Engineer: This site on the flavodoxin-like domain-containing protein from Lactobacillus selangorensis mixes small polar loop residues with aromatic and charged side chains. A binder has to cover the greasy surfaces while replacing the hydrogen bonds that the polar groups make with water.

The target sequence is: MVAIVYFSHAKENLYRNSVRNLIQGNTAIMAAKIAQQLHATSTEIIPVRPYPANYQQTLTVTKNELDQKRFPDIKPIKIDFHKEKNLFLGFPNWWSTIPRPVATFLKSQSLENVHIYPFCTHEGSQFGYSRKDIQLLAPNAVIHQGLPIRGVCVGQADQAIQNWLSTINL

The starting minibinder, 83 residues long, is: GMEGLLKLLKDHFKDLGNKDDKILKKVAKFNPDDFSEEEEEMYAKIVNSLHEAIRTDPKDKKKLKKLAKKTIKQTKDLIKYQQ

Predicted complex (target, then binder):
């Protein structure tokens, strides 16, 4: 029995000279694959104020949030972490760390003795500083190695997920 | 992506010599699609150091100079490894 919680932002799609938002962000794809292999459901972290669809505006907003250590409001998440002790936590790696909505989620929960299995989508940073930042926000949780995946690889990630999950004693 | 990040940091790293500036510009030319696991780890160090620079107060010139030197070394290490 596990909780799968993730934040995802659908990026503008740069197919040649056109930009459009597609249905699923890379982290949402990873969360769906993990949920399928674990026979579980996933819960999305949804910011009350959506990020812009425009890529450059998103870079500006997210950098400012990070610089100011803000905790943007998120929609309520109803998971009882006194009972559920295994948390798969998914996010895109933004500026080498967790997005601020993930920071809000972590701050909002009592995660004592929860085992956190991070997974992130990235464009080269791998986890960066994200596991350290998770530990700072959840000091009594156990932060595992996790699985970093490049965004361009999420479509072919089933074997990497299976291999990763096989190393975890649930 | 990396070209945009390096442009953003240009003023933060403004005391670089021409040789060092050219090395940092090579970061934008890496293609990680064909990297080995070791190359991916070395590349991640470069990316994370650049992101740390963007997270650093622009007035903290001592830390920014240290990060620039660190990034230059990390870039040289990856170039040398590929040779």
């Amino acid at each position: 029995m596990v909780a799968i919680v993730y934040f995802s932002h659908a990026k503008e799609n740069l197919y040649r000279n056109s930009v459009r938002n597609l249905i699923q962000g890379n982290t949402a794809i990873m969360a769906a694959k993990i949920a399928q292999q674990l026979h579980a459901t996933s819960t999305e972290i949804i910011p009350v104020r959506p990020y812009p669809a425009n890529y450059q505006q998103t870079l500006t907003v997210t950098k400012n949030e990070l610089d100011q250590k803000r905790f943007p409001d998120i929609k309520p998440i109803k998971i009882d972490f006194h009972k559920e002790k295994n948390l798969f936590l998914g996010f895109p790696n933004w500026w080498s760390t967790i997005p601020r909505p993930v920071a809000t989620f972590l701050k909002s929960q009592s995660l004592e003795n929860v085992h956190i299995y991070p997974f992130c989508t990235h464009e080269g940073s791998q986890f960066g500083y994200s596991r350290k930042d998770i530990q700072l926000l959840a000091p009594n949780a156990v932060i595992h190695q996790g699985l970093p995946i490049r965004g361009v690889c999420v479509g072919q990630a089933d074997q990497a997920i299976q291999n990763w999950l096989s190393t975890i004693n649930l | 992506g990396m070209e945009g990040l390096l442009k953003l940091l240009k003023d933060h790293f403004k005391d670089l010599g021409n040789k060092d500036d050219k090395i940092l510009k090579k970061v934008a030319k890496f293609n990680p699609d064909d990297f080995s696991e070791e190359e991916e780890e070395m590349y991640a160090k470069i990316v994370n150091s650049l992101h740390e620079a963007i997270r650093t107060d622009p007035k903290d010139k001592k830390k920014l100079k240290k990060l620039a030197k660190k990034t230059i070394k990390q870039t040289k290490d990856l170039i040398k490894y590929q040779q």

Analyst: Every structure and binding effect here is a computed estimate, presumably a sensible one, and none is a measurement.

Engineer: The first mutant carries N48M and R55L in binder helix 3. N48 hydrogen-bonds to target S96 and the S125 backbone, and R55 rests on target L66. What happens?

Analyst: Predicted affinity is far lower, and no reliable binding pose emerges. Methionine cannot reproduce the amide's hydrogen bonds, a plausible cause, but either mutation could be responsible.

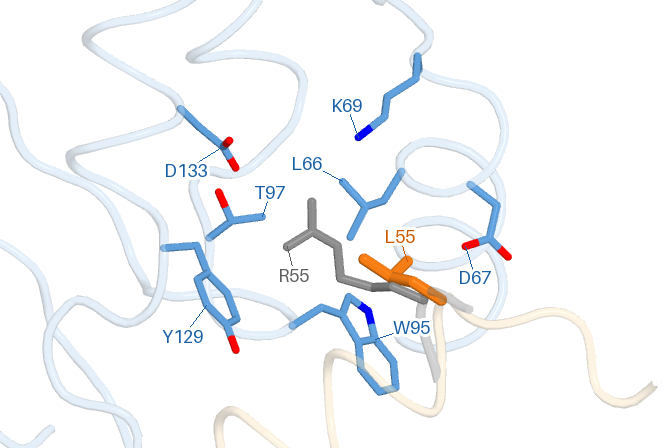
R55L overlaid on the earlier pose near target L66, D67 and W95, with the old side chain gray, the new one orange and target residues blue. Throughout, dashed lines are the polar contacts of just the one model drawn; the text goes by what most predictions agree on, which may be fewer bonds.

Engineer: What about D21V in helix 2, where the aspartate has no stable target contact?

Analyst: The modelled interaction gets stronger, and this becomes the running best. Valine makes no stable contact either, so its contacts don't explain the gain.

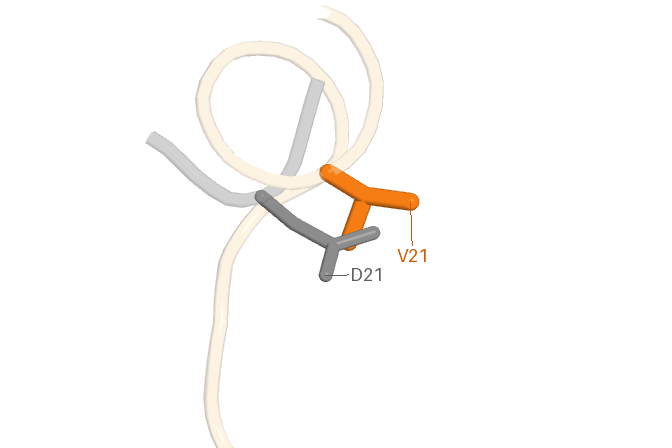
D21V, with no target residue near enough to draw.

Engineer: And N31L in a loop with E37D in helix 3? Neither original residue holds on to the target.

Analyst: Predicted affinity is lower. Neither replacement engages the target. Elsewhere, binder G1 gains a backbone hydrogen bond to target Y55, and binder N48 loses its packing against target Y129. That loss may matter, but cannot be assigned to either mutation.

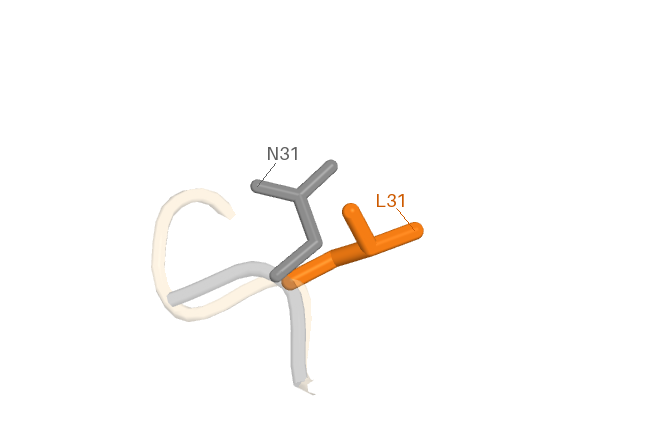
N31L, with no target residue in drawing range.

Engineer: A44G comes with R55Y. A44 sits against target S125 and Q126, while R55 in the running best touches target L66 and forms a salt bridge with target D67.

Analyst: The modelled interaction gets much weaker, leaving the binder's placement uncertain. Glycine removes a packing methyl and can loosen a helix, and tyrosine gives up the charge, so both are suspects.

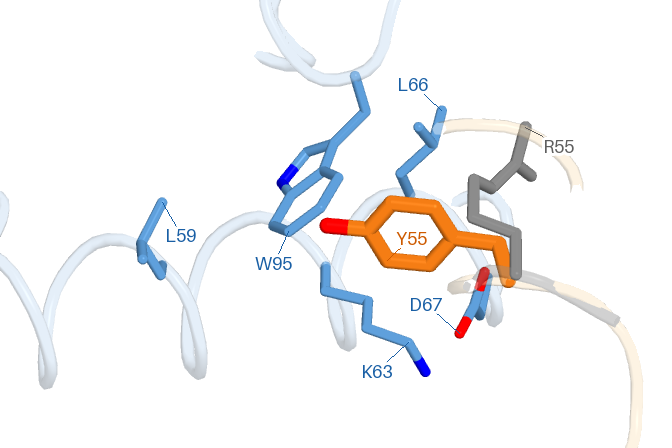
R55Y overlaid on the earlier pose, with target K63, L66, D67 and W95.

Engineer: How do M2Q in helix 1 and N31K fare? Both positions lack a regular target partner.

Analyst: Predicted affinity is about unchanged, so neither is kept. Binder Q2 hydrogen-bonds to the target E123 backbone, while binder E52 loses its bond to target Y129. The two may cancel.

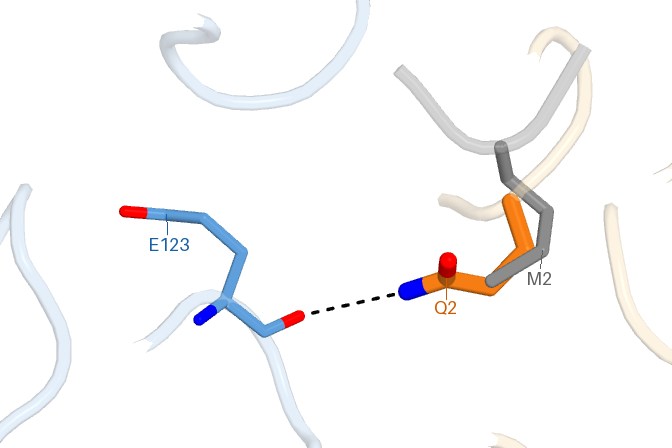
M2Q beside target E123.

Engineer: Suppose R55Y is paired with E40D. R55 contacts target L66 and D67, and E40 in helix 3 just grazes target G124 and Q126.

Analyst: Predicted affinity is much lower, with no dependable pose. The recurrence of R55Y suggests that the arginine matters, though neither mutant isolates it.

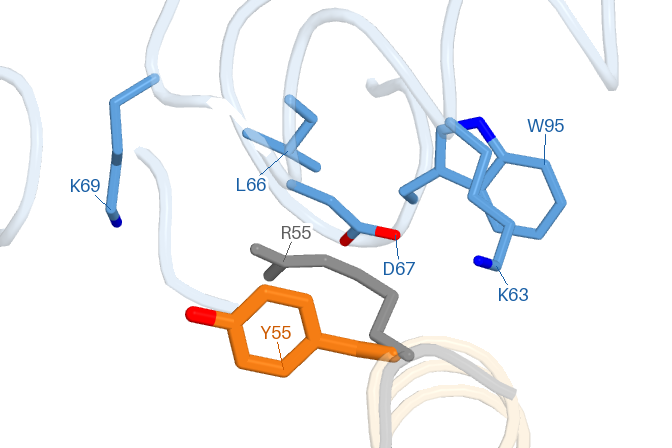
R55Y superposed on the earlier pose near target K63, L66 and D67.

Engineer: What of L8K with R55Q? L8 in helix 1 brushes target W95, and glutamine replaces the arginine at target L66 and D67.

Analyst: The modelled interaction is far weaker, and the pose is unresolved. Glutamine is polar but cannot form a salt bridge. Lysine could also disturb the binder's own hydrophobic packing.

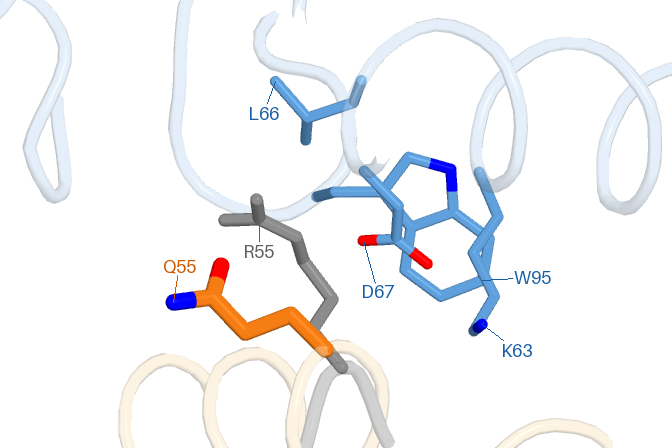
R55Q overlaid on the earlier pose, with target K63, L66, D67 and W95.

Engineer: L5I alone changes a helix 1 leucine that lightly touches target W95.

Analyst: Predicted affinity stays roughly level, and the running best stands. Isoleucine has no lasting target contact, so that light touch probably contributes little.

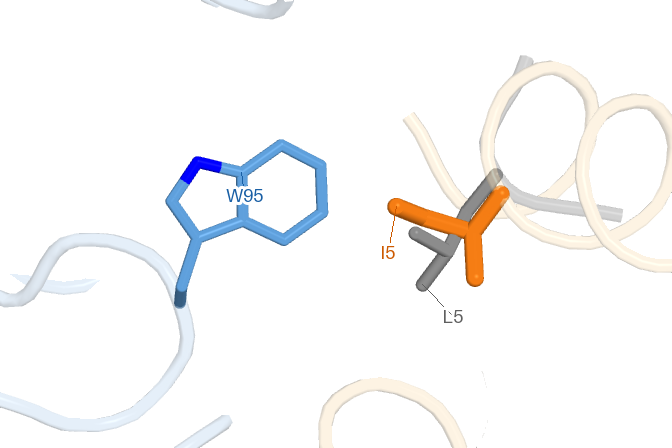
L5I beside target W95.

Engineer: Take E40Y with E52I, both in helix 3. E40 skims target G124 and Q126, and E52 hydrogen-bonds to target Y129.

Analyst: This pair makes the modelled interaction much weaker, with no trustworthy pose. Isoleucine cannot keep the hydrogen bond, but the M2Q and N31K mutant loses it without a net penalty. Crowding by tyrosine or the branched isoleucine may therefore contribute.

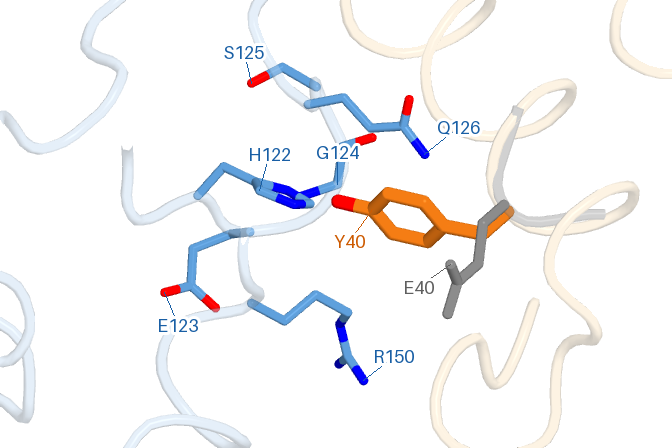
E40Y overlaid on the earlier pose near target G124, Q126 and R150.

Engineer: What does I54D do? The isoleucine, in helix 3, lies against target K63 and W95.

Analyst: Predicted affinity is far lower, and the binder has no clear placement. Although aspartate might pair with a lysine, this spot probably needs a nonpolar group against the tryptophan ring and the lysine's hydrocarbon stem.

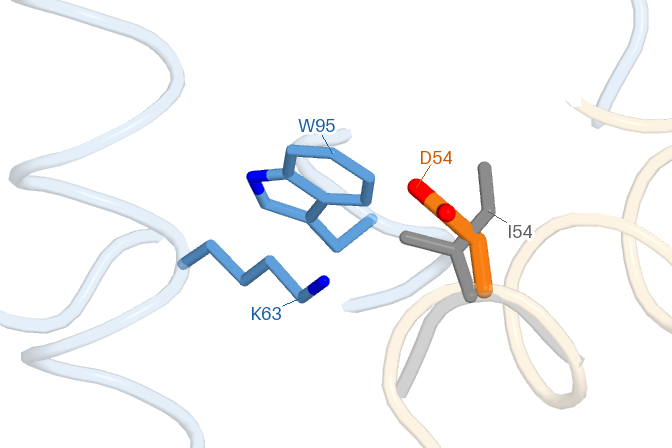
I54D with target K63 and W95.

Engineer: And Y43K, where the helix 3 tyrosine covers target G124?

Analyst: The modelled interaction gets far weaker, without a convincing pose. Glycine leaves its backbone accessible to a flat ring, and a flexible, charged lysine is likely a poor substitute.

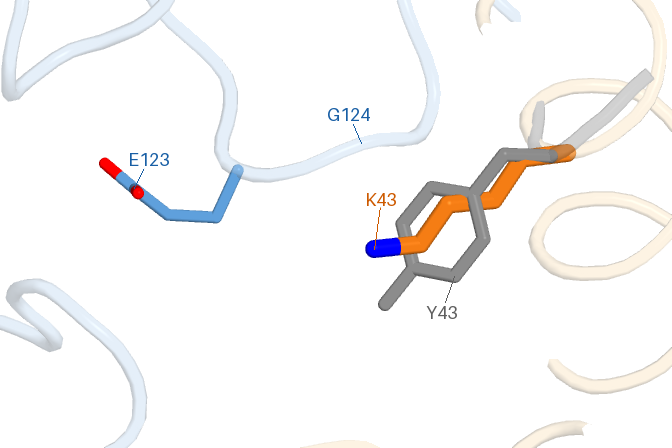
Y43K with target E123 and G124.

Engineer: K69D reverses a charge in helix 4, at a position without a consistent target contact.

Analyst: Predicted affinity is essentially the same, and the mutation is not retained. Aspartate also stays off the target, which probably explains the tolerance.

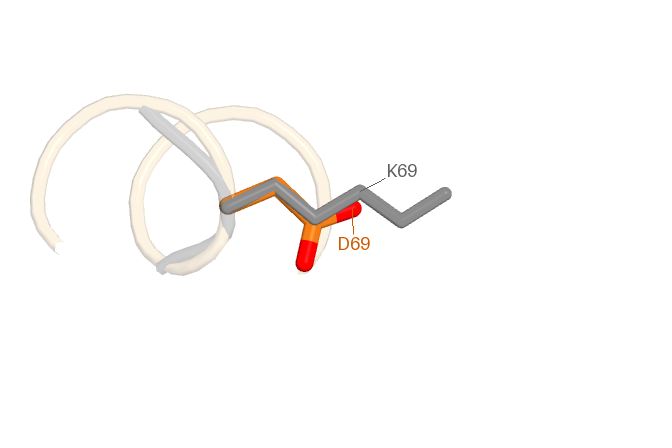
K69D, with no target residue close enough to show.

Engineer: How about N48Q with H51Y? N48 bonds to target S96 and S125. H51, a helical turn along, leans on target W95 and hydrogen-bonds to the side chain and backbone of target S96.

Analyst: Predicted affinity comes out much lower, with no credible pose. Both replacements can form hydrogen bonds, but both are longer, so exact reach may matter at one position or both.

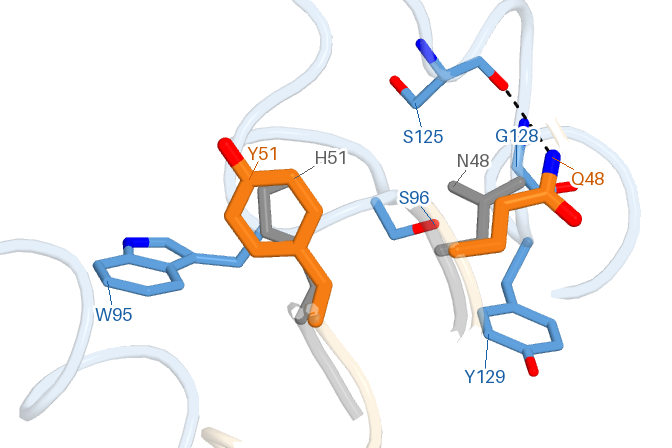
N48Q and H51Y with target W95, S96, S125 and Y129.

Engineer: Another mutant combines V47T and N48P. V47 nestles against target G124 and S125, next to N48's hydrogen bonds.

Analyst: The modelled interaction weakens sharply, and no pose is well defined. Proline removes the side-chain amide and probably distorts helix 3, though threonine's added polarity may also hurt.

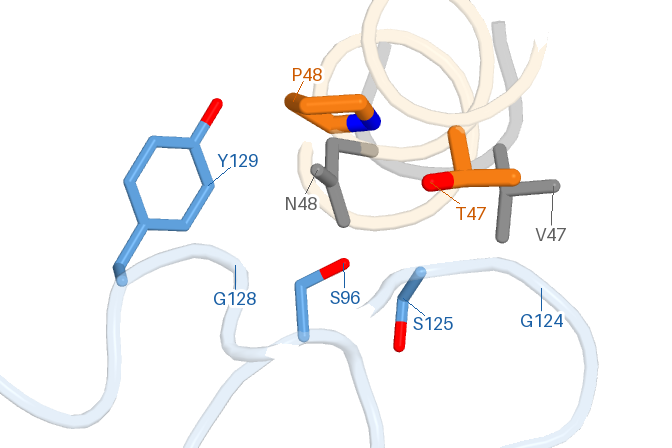
N48P and V47T overlaid on the earlier pose near target S96, G124, S125 and Y129.

Engineer: What happens with G1Q and H51D? G1 only grazes target Y55, while H51 engages target W95 and S96.

Analyst: Predicted affinity is far lower, with the placement in doubt. Aspartate lacks histidine's ring and would be costly to bury, a likely explanation, although G1Q cannot be excluded.

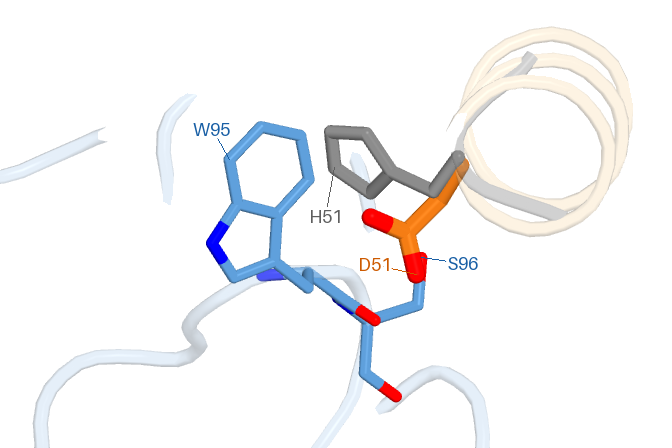
H51D overlaid on the earlier pose, with target W95 and S96.

Engineer: Consider L5F with E40G. L5 has a glancing contact with target W95, as E40 does with target G124 and Q126.

Analyst: The modelled interaction becomes much weaker, and the binder adopts a different pose. Its F5 lies against target Y55, and its G40 skims target G124, S125 and Q126. Phenylalanine may favor a poorer arrangement, or glycine may destabilize helix 3.

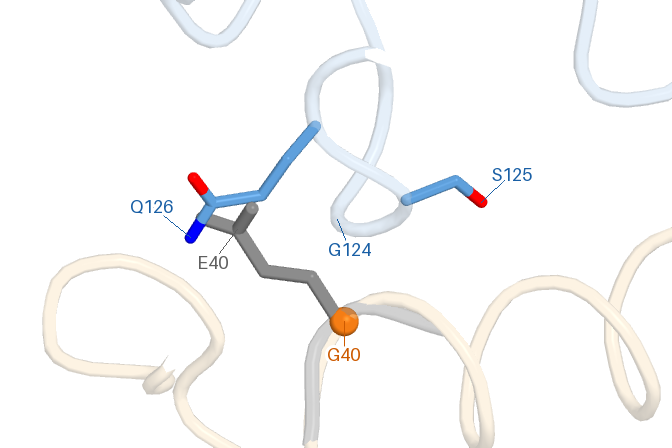
E40G with target G124, S125 and Q126, the old binder overlaid on the new pose.

Engineer: What about K22S in helix 2 together with N31L? Neither original residue has a stable target contact.

Analyst: Predicted affinity is far higher, and both join D21V in the running best. The pose shifts, with binder L31 against target R150 and binder S22 just reaching target Q56. Binder V21 now meets target L59 and W95, and binder L24 meets that tryptophan too, while binder V47 leaves target G124. The added nonpolar packing probably explains the gain. Since N31L with E37D lowers predicted affinity, leucine alone cannot be given the credit.

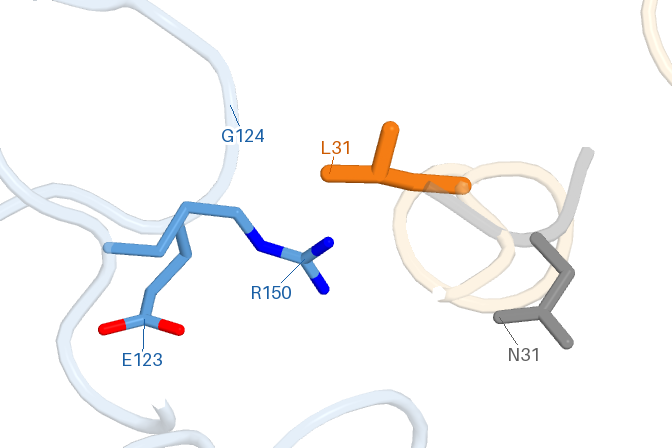
N31L with target E123, G124 and R150.

Engineer: L31R then replaces the leucine lying against target R150.

Analyst: The modelled interaction gets far weaker, so leucine stays. Binder R31 finds no stable partner, and the pose shifts. Binder V47 regains target G124, but the new packing by V21 and L24 disappears. Repulsion from target R150 is plausible, and leucine appears to support the pose that brings helix 2 in.

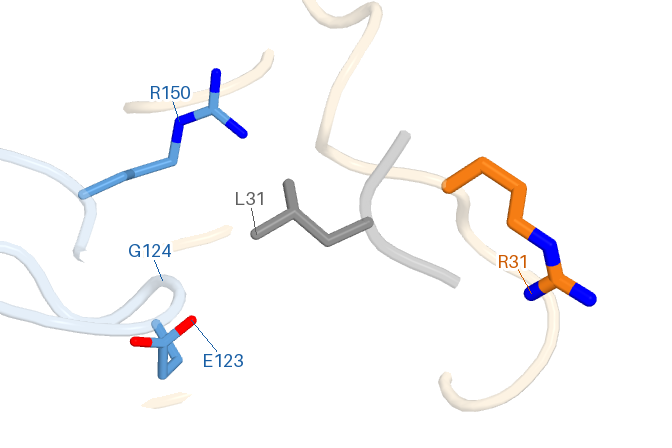
L31R with target E123, G124 and R150.

Engineer: Which design is best overall?

Analyst: The one carrying D21V, K22S and N31L, with a confidently modelled interface and far higher predicted affinity than the start.

Its sequence is: GMEGLLKLLKDHFKDLGNKDVSILKKVAKFLPDDFSEEEEEMYAKIVNSLHEAIRTDPKDKKKLKKLAKKTIKQTKDLIKYQQ

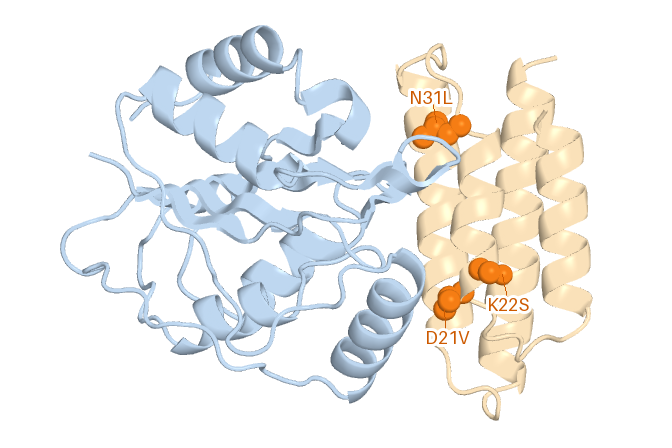
The final complex, with the target pale blue, the binder pale orange and side chains that differ from the start as orange spheres.

Engineer: So what does this target want from a binder?

Analyst: The predictions favor a helix 3 with a precise polar center: N48 and H51 bonding to target S96, with E52 reaching target Y129. Around it they favor an aromatic Y43 on target G124, compact A44 and V47 on target S125, a nonpolar I54 on target W95, and a long, positive R55 pairing with target D67. Of these, only Y43 and I54 are supported by single mutations.

Beyond that helix, they favor nonpolar V21 and L24 against target L59 and W95, L31 along target R150, and an acidic D33 pairing with target R16 and R150. They argue against putting charges at binder packing positions 31, 43 and 54 and, less directly, against resizing N48 or H51, neutralizing R55, or placing glycine or proline in helix 3.